Substitutions in a nanobody against a BlaI/MecI/CopY family regulator

An arginine on one of the target's strands is the most distinctive residue of this site, offering a positive charge beside a pair of isoleucines. The target is a BlaI/MecI/CopY family transcriptional regulator from unclassified Candidatus Bathyarchaeota, possibly just one domain of it.

Target sequence: MSTSIQTLTQTKVKVLQPSEPTGRKEEYPTLSLPPNASCPDVIVELLKTDWGRKAPRTLNEIMEAMKLNALHYPKGTVSGRLADMTKKGVLRRIQTERGYGYILIKP

Starting nanobody: EVQLVESGGGQVETGGSLRLSCQASGSTSSIDAIAWFRQRPGKEREFVATIFSEDGVTTYGSSVKGRFTISRDNAKSTVYLQMNSLKPEDTAVYYCYANLKKGLSWGQGTQVTVSS

Backbone model:
Amino acid sequence: MSTSIQTLTQTKVKVLQPSEPTGRKEEYPTLSLPPNASCPDVIVELLKTDWGRKAPRTLNEIMEAMKLNALHYPKGTVSGRLADMTKKGVLRRIQTERGYGYILIKP
Amino acid sequence: EVQLVESGGGQVETGGSLRLSCQASGSTSSIDAIAWFRQRPGKEREFVATIFSEDGVTTYGSSVKGRFTISRDNAKSTVYLQMNSLKPEDTAVYYCYANLKKGLSWGQGTQVTVSS
């Protein structure tokens, strides 16, 4: 996005409104999954990547990573799976300023 | 309410080591996890490592796994980040962060500078 690289005074002097970071879709992972992969399998594979290990990943980031890999699940389905996987100890979560971030603990 | 104070930052040569400390005070029983984040010049904050209070499980960012170790001393209410094999790209302000049962807390940050 032009606002991220052009000489925006806000980015140079760190006076940005902290609502959202710039999009980093170049850093999103590319998955290689069977065409019938389940939602939990996709979540595990995303969070196993360098992208997933770089930071606790929020629901919105996971949804974006899915979209960029042509994987489409309803938001409620993904949210419900994240909650279930957290209860079962497959994931842990940590509160961030942008909501809960998820971390894979047991593949 | 929890207060976090980082210490141990400084300047070190490439290949060197530093140990950061994060001392927690206040309602420390409310802490579910302590994490380290860092902000490199001109970059967003990025995750470094987390230790969970309940069972001591640790996780690491991919850029630091194998080089950094997070640990805790419960008697001192302190979490450490041992940073080995430091690289210039590790230069950043390092922030301690607490995930609480309700809410969160950030430390003030400590500067780490790795010279080539």

Nothing here is measured in a lab: structures and outcomes alike are computed predictions. Numbering runs sequentially along each chain rather than following an antibody scheme.

Initially, the binder's CDR2 pairs Asp55 with that arginine, Arg92, while Phe52 rests against it and Thr59 against target Ile103. In CDR3, Tyr97 and Asn99 lie on target Ile94 and Gln95 and hydrogen-bond to the Gln95 backbone. Framework Phe47 covers target Lys54 through Pro56. Each mutant is compared with the parent sequence, meaning the best design up to that point.

Relative to the parent sequence, D55S is predicted to disfavor complex formation. Serine cannot reproduce the salt bridge from Asp55 to target Arg92, and the model no longer places the binder reliably. The charge pair probably helps anchor CDR2.

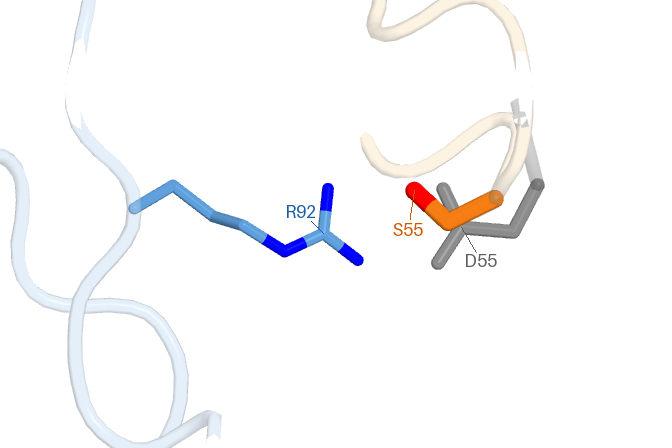
D55S laid onto the parent's pose near Arg92, with the old side chain gray, the new one orange and target residues blue. Here and below, any dashes link polar atoms that lie close in one sampled model; the text follows the consensus of the predictions, so the two can differ.

Introduced into the binder, F52E/N99L lowers the predicted affinity. The ring against target Arg92 becomes a carboxylate, and the polar residue by the Gln95 backbone becomes a branched hydrocarbon. The docking turns uncertain, and either substitution could be responsible.

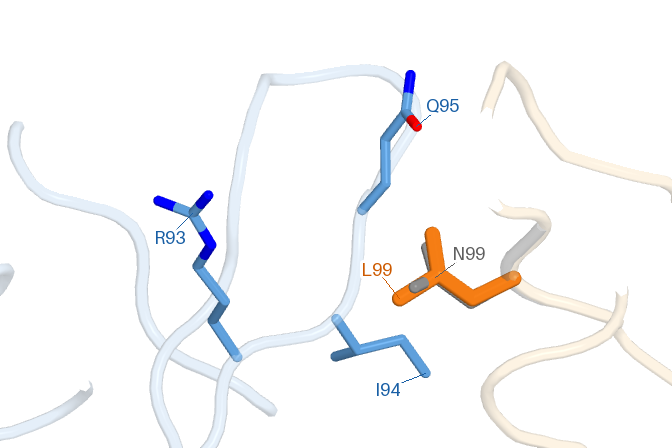
N99L laid onto the parent's pose beside target Arg93, Ile94 and Gln95.

With N99S in place, the parent sequence is predicted to be far outperformed. Serine keeps the contact with target Ile94 and the hydrogen bond to the Gln95 backbone, but stops packing against Gln95. The binder shifts: Phe47 gains a backbone hydrogen bond with target Lys54, Phe52 reaches Ile94, and Val57 meets Arg92. A shorter polar side chain seems to let the surfaces settle together, and N99S is carried forward.

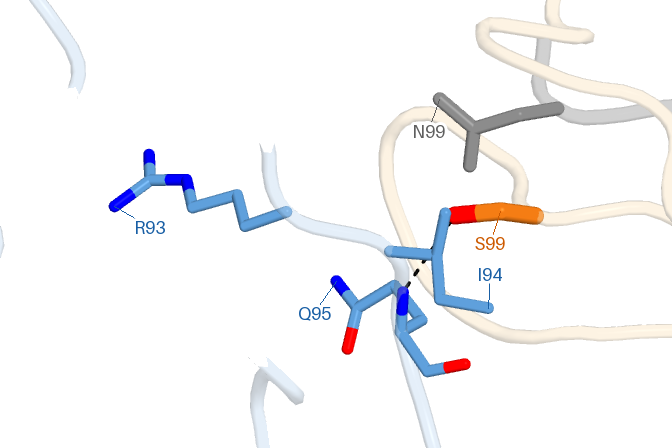
N99S beside target Arg93, Ile94 and Gln95.

The model's verdict on Y97F/L104W is essentially unaltered binding. Phe97 lacks the hydroxyl that bonded to the target's Gln95 backbone, but still touches Ile94 and adds Thr96. Trp104 lies on target Thr96 and Glu97, as leucine did. Binder Phe37 leaves Ile94, while the backbones of Tyr60 and Gly103 gain hydrogen bonds to target Arg53 and Gln95, respectively. Gains and losses may cancel, and the parent stays.

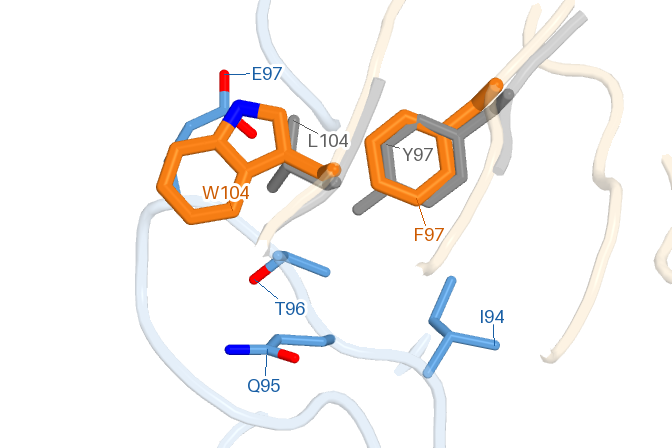
Y97F/L104W along target Ile94, Gln95, Thr96 and Glu97.

With K102P/L104W, the binder is predicted to bind less tightly. Proline gives up the lysine's faint contact with target Gln95, while Trp104 spreads over Gln95, Thr96 and Glu97. Proline might constrain CDR3 awkwardly here, but the contacts offer no clear explanation.

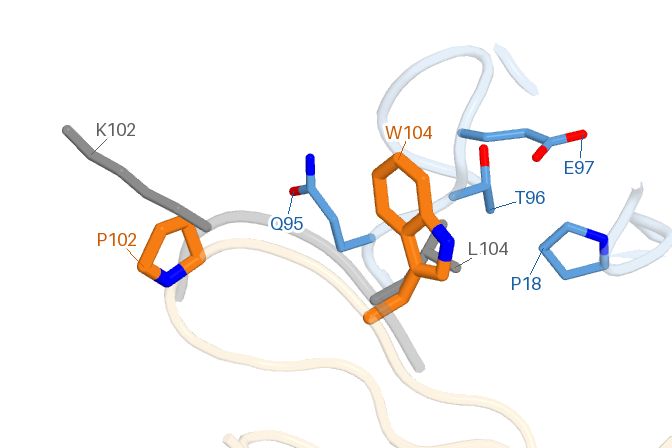
K102P/L104W with target Pro18, Gln95, Thr96 and Glu97.

Compared with the parent, T59H/S99Y strongly disfavors the modelled complex, leaving no dependable pose. Thr59 sits against target Ile103 and Ile105, and Ser99 against Ile94 and the Gln95 backbone. Rings may be too bulky for these spots, though their effects cannot be separated.

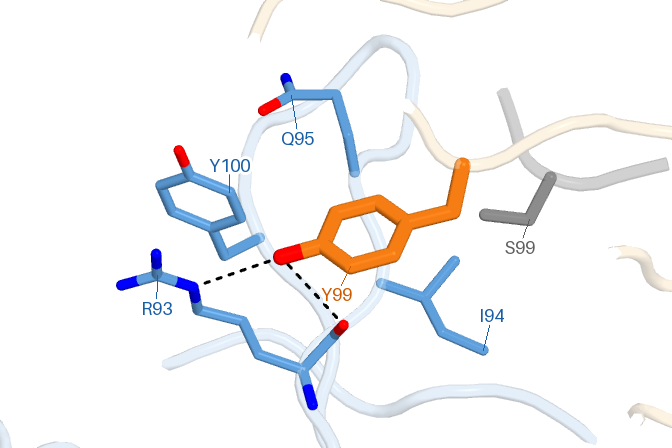
S99Y near target Arg93, Ile94, Gln95 and Tyr100.

T50R/G103T gives a severely compromised predicted affinity. Thr50 only grazes target Ile94 and Ile103, and binder Gly103 only grazes Gln95, yet the mutant has no convincing placement. Putting a long, charged side chain against isoleucines is a plausible cause, although the threonine in CDR3 could contribute.

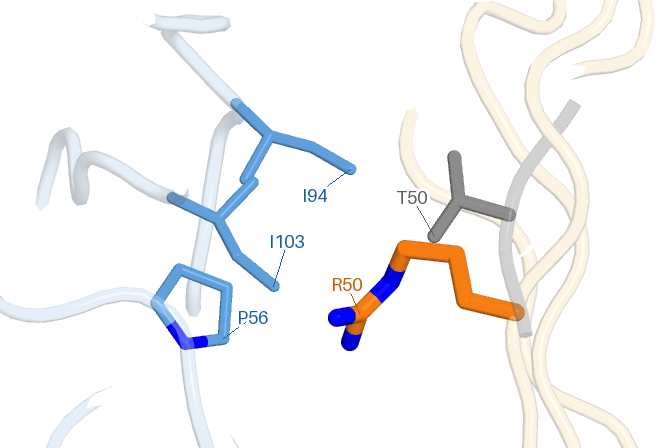
T50R facing target Pro56, Ile94 and Ile103.

If T50M/V57A/L104W is adopted, the parent is expected to be outperformed. Methionine, flexible and nonpolar, makes real contact with target Ile94. Ala57 keeps Ile105 but releases Arg92, and Trp104 stays on Thr96 and Glu97. The pose moves, bringing binder Phe52 onto Ile105 and letting Thr59 hydrogen-bond to Arg53 and the backbone of target Leu104. Meanwhile, Phe37 and Tyr97 come off Ile94, and Phe47 comes off Pro56. Better hydrophobic filling is a reasonable reading, but no substitution earns the credit alone. All three are kept.

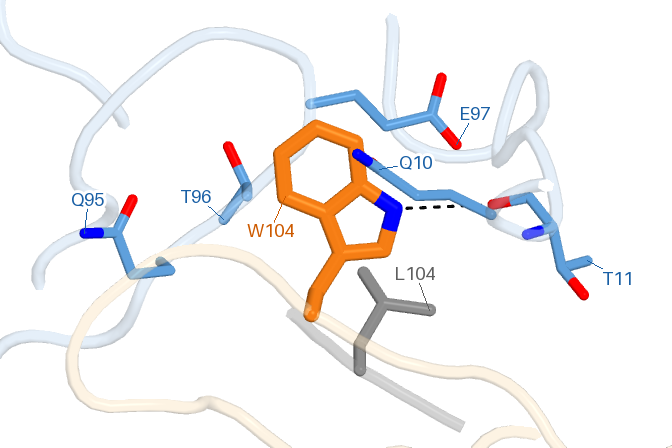
L104W with target Gln10, Thr11, Gln95, Thr96 and Glu97.

For D55A/L100I/K101R, the model reports greatly impaired binding and cannot settle on a pose. The CDR3 substitutions are conservative and affect residues that merely brush target Gln95. Alanine removes the salt bridge to Arg92, making it the likeliest cause given the D55S result.

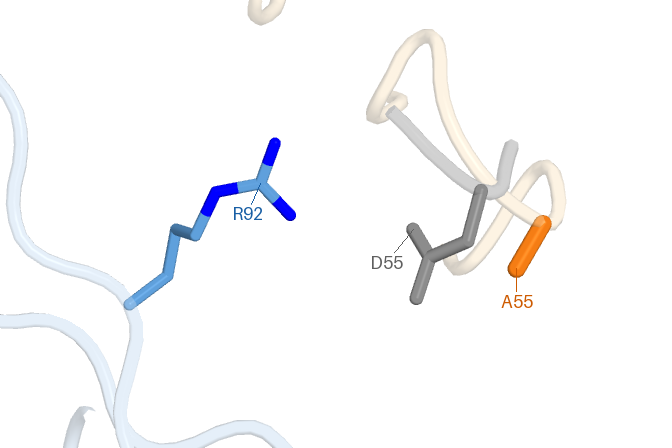
D55A opposite target Arg92.

With K102P alone, the binder appears in the model to bind about as tightly. Only the slight touch on target Gln95 disappears, so the lysine seems dispensable in this background. The parent is retained.

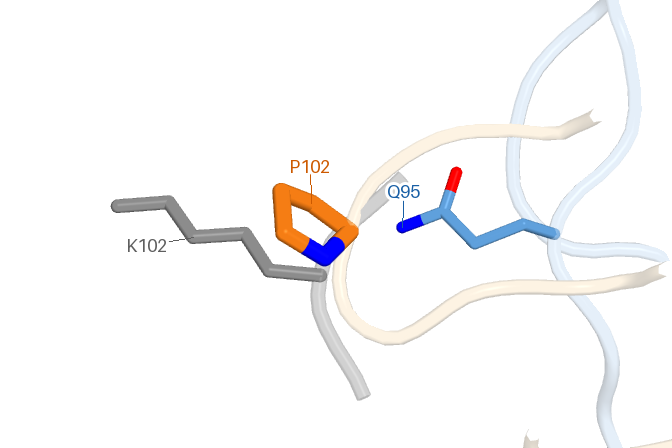
K102P near target Gln95.

Relative to the parent, Y97V is predicted to disfavor complex formation sharply. Tyr97 reaches the target's Gln95 backbone with a hydrogen bond that valine cannot supply, and the pose becomes unreliable. Since phenylalanine was tolerated in an earlier double mutant, the ring's size and reach may matter more than its hydroxyl.

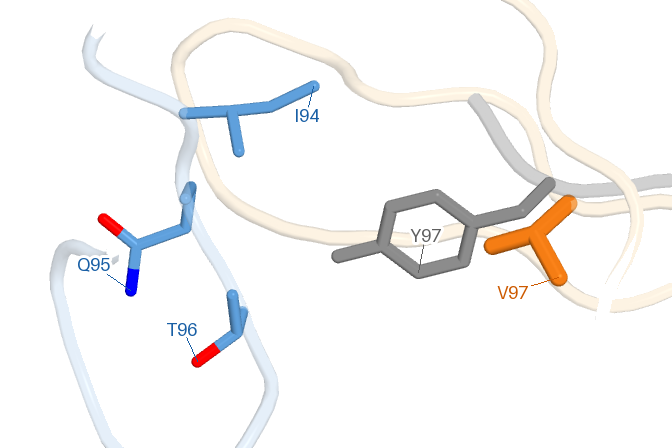
Y97V beside target Ile94, Gln95 and Thr96.

Introducing S99W/G103Y cuts the predicted affinity drastically. Large aromatics replace the serine bonded to the target's Gln95 backbone and the glycine skimming that same residue, and no trustworthy complex emerges. Crowding at binder position 99 would fit the earlier mutants, though Tyr103 may share the blame.

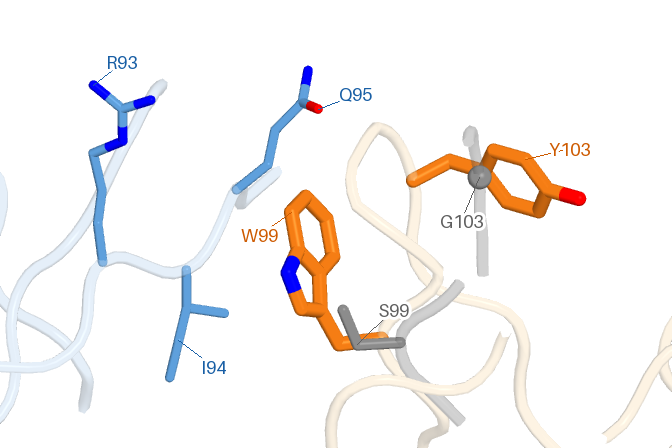
S99W/G103Y around target Arg93, Ile94 and Gln95.

Against D55W/T59F, the parent is predicted to remain much the better binder. Tryptophan removes the charge facing target Arg92. Phenylalanine removes the hydroxyl from Thr59, which hydrogen-bonds to Arg53 and the backbone of target Leu104 and Ile105 while nestling against Ile103 and Ile105. Either loss could explain why the docking becomes doubtful.

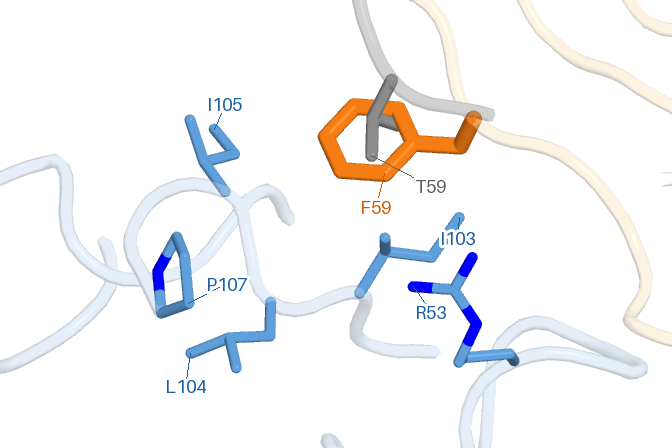
T59F among target Arg53, Ile103, Leu104, Ile105 and Pro107.

The model's output for D32E/G103R is improved binding. Position 32 in CDR1 has no lasting target contact before or after, and Arg103 brushes Gln95 as lightly as glycine did. The gains are in the framework, where Glu44 hydrogen-bonds to the side chain and backbone of target Thr22, and Arg45 lies against Pro18. The effect looks indirect, and the substituted residues' own contacts do not explain it. Both join the parent sequence.

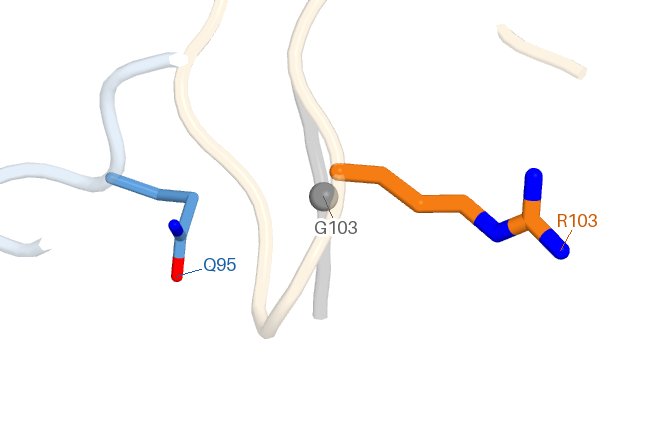
G103R near target Gln95.

With K102R, the binder is expected to bind about as tightly. In this parent, Lys102 hydrogen-bonds to target Gln95 through its backbone, which arginine does equally well. Binder Glu44 loses its bonds to Thr22 but also escapes the like charge of target Glu27, perhaps an even trade. The substitution is not kept.

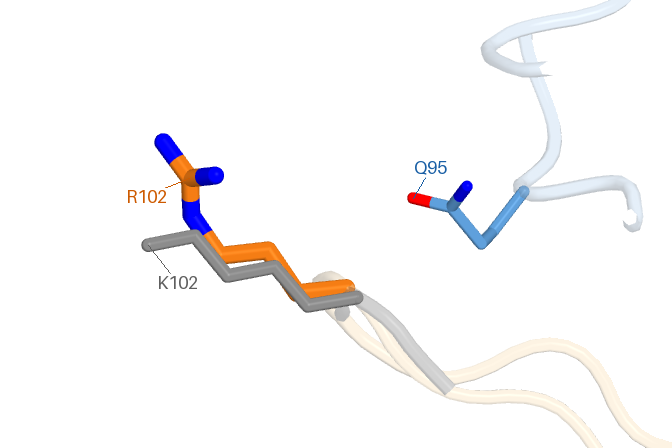
K102R beside target Gln95.

Compared with the parent, M50T/K102R/W104P heavily disfavors the predicted complex. Thr50 hardly reaches target Ile94, Arg102 loses the backbone bond to Gln95, and Pro104 touches Thr96 and Glu97 but no longer Gln95. Binder Phe52 leaves Ile105, and Glu44 loses its bond to the Thr22 backbone while moving away from Glu27. Phe47 gains target Ala55 and Pro56, apparently too little to compensate. Since K102R alone was neutral, thinner packing at position 50 or proline's backbone constraint at 104 is the likelier cause.

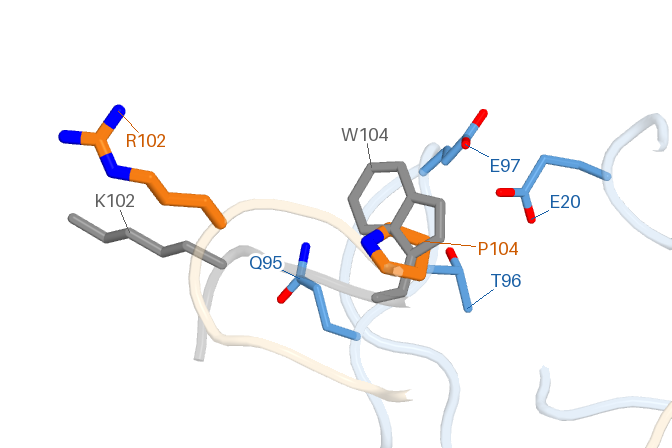
W104P and K102R with target Glu20, Gln95, Thr96 and Glu97.

The best design overall carries D32E/T50M/V57A/N99S/G103R/L104W. It is predicted to bind far better than the starting nanobody, with a confidently modelled interface.

Final sequence: EVQLVESGGGQVETGGSLRLSCQASGSTSSIEAIAWFRQRPGKEREFVAMIFSEDGATTYGSSVKGRFTISRDNAKSTVYLQMNSLKPEDTAVYYCYASLKKRWSWGQGTQVTVSS

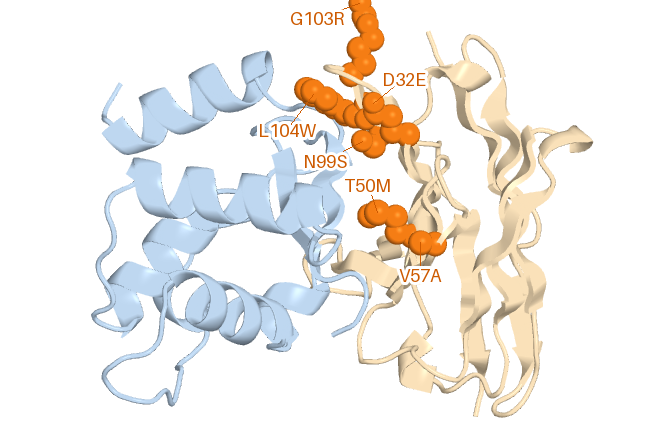
The whole final complex, with the target pale blue, the binder pale orange and side chains that differ from the start as orange spheres.

The predictions favor a binder that covers the target's Ile94, Ile103 and Ile105 with nonpolar groups and satisfies the polar groups around them. In CDR2, that means Met50 and Phe52 for packing, an aspartate at 55 for Arg92, and a compact hydroxyl-bearing residue at 59 for Arg53 and the strand backbone. In CDR3, they favor an aromatic at 97 and a small polar residue at 99, both facing the Gln95 backbone. Position 104 accommodates leucine or tryptophan over target Thr96 and Glu97, while 102 is fairly permissive. Framework Phe47 against target Lys54, with Glu44 and Arg45 on the Pro18 to Thr22 loop, extends the interface.

The clearest things to avoid in the binder, by these predictions, are losing the charge at 55 and shrinking 97 to valine. Bulky residues at 59 or 99, a charge at 50 or 52, and proline at 104 also look unfavorable, though each appears only alongside other substitutions.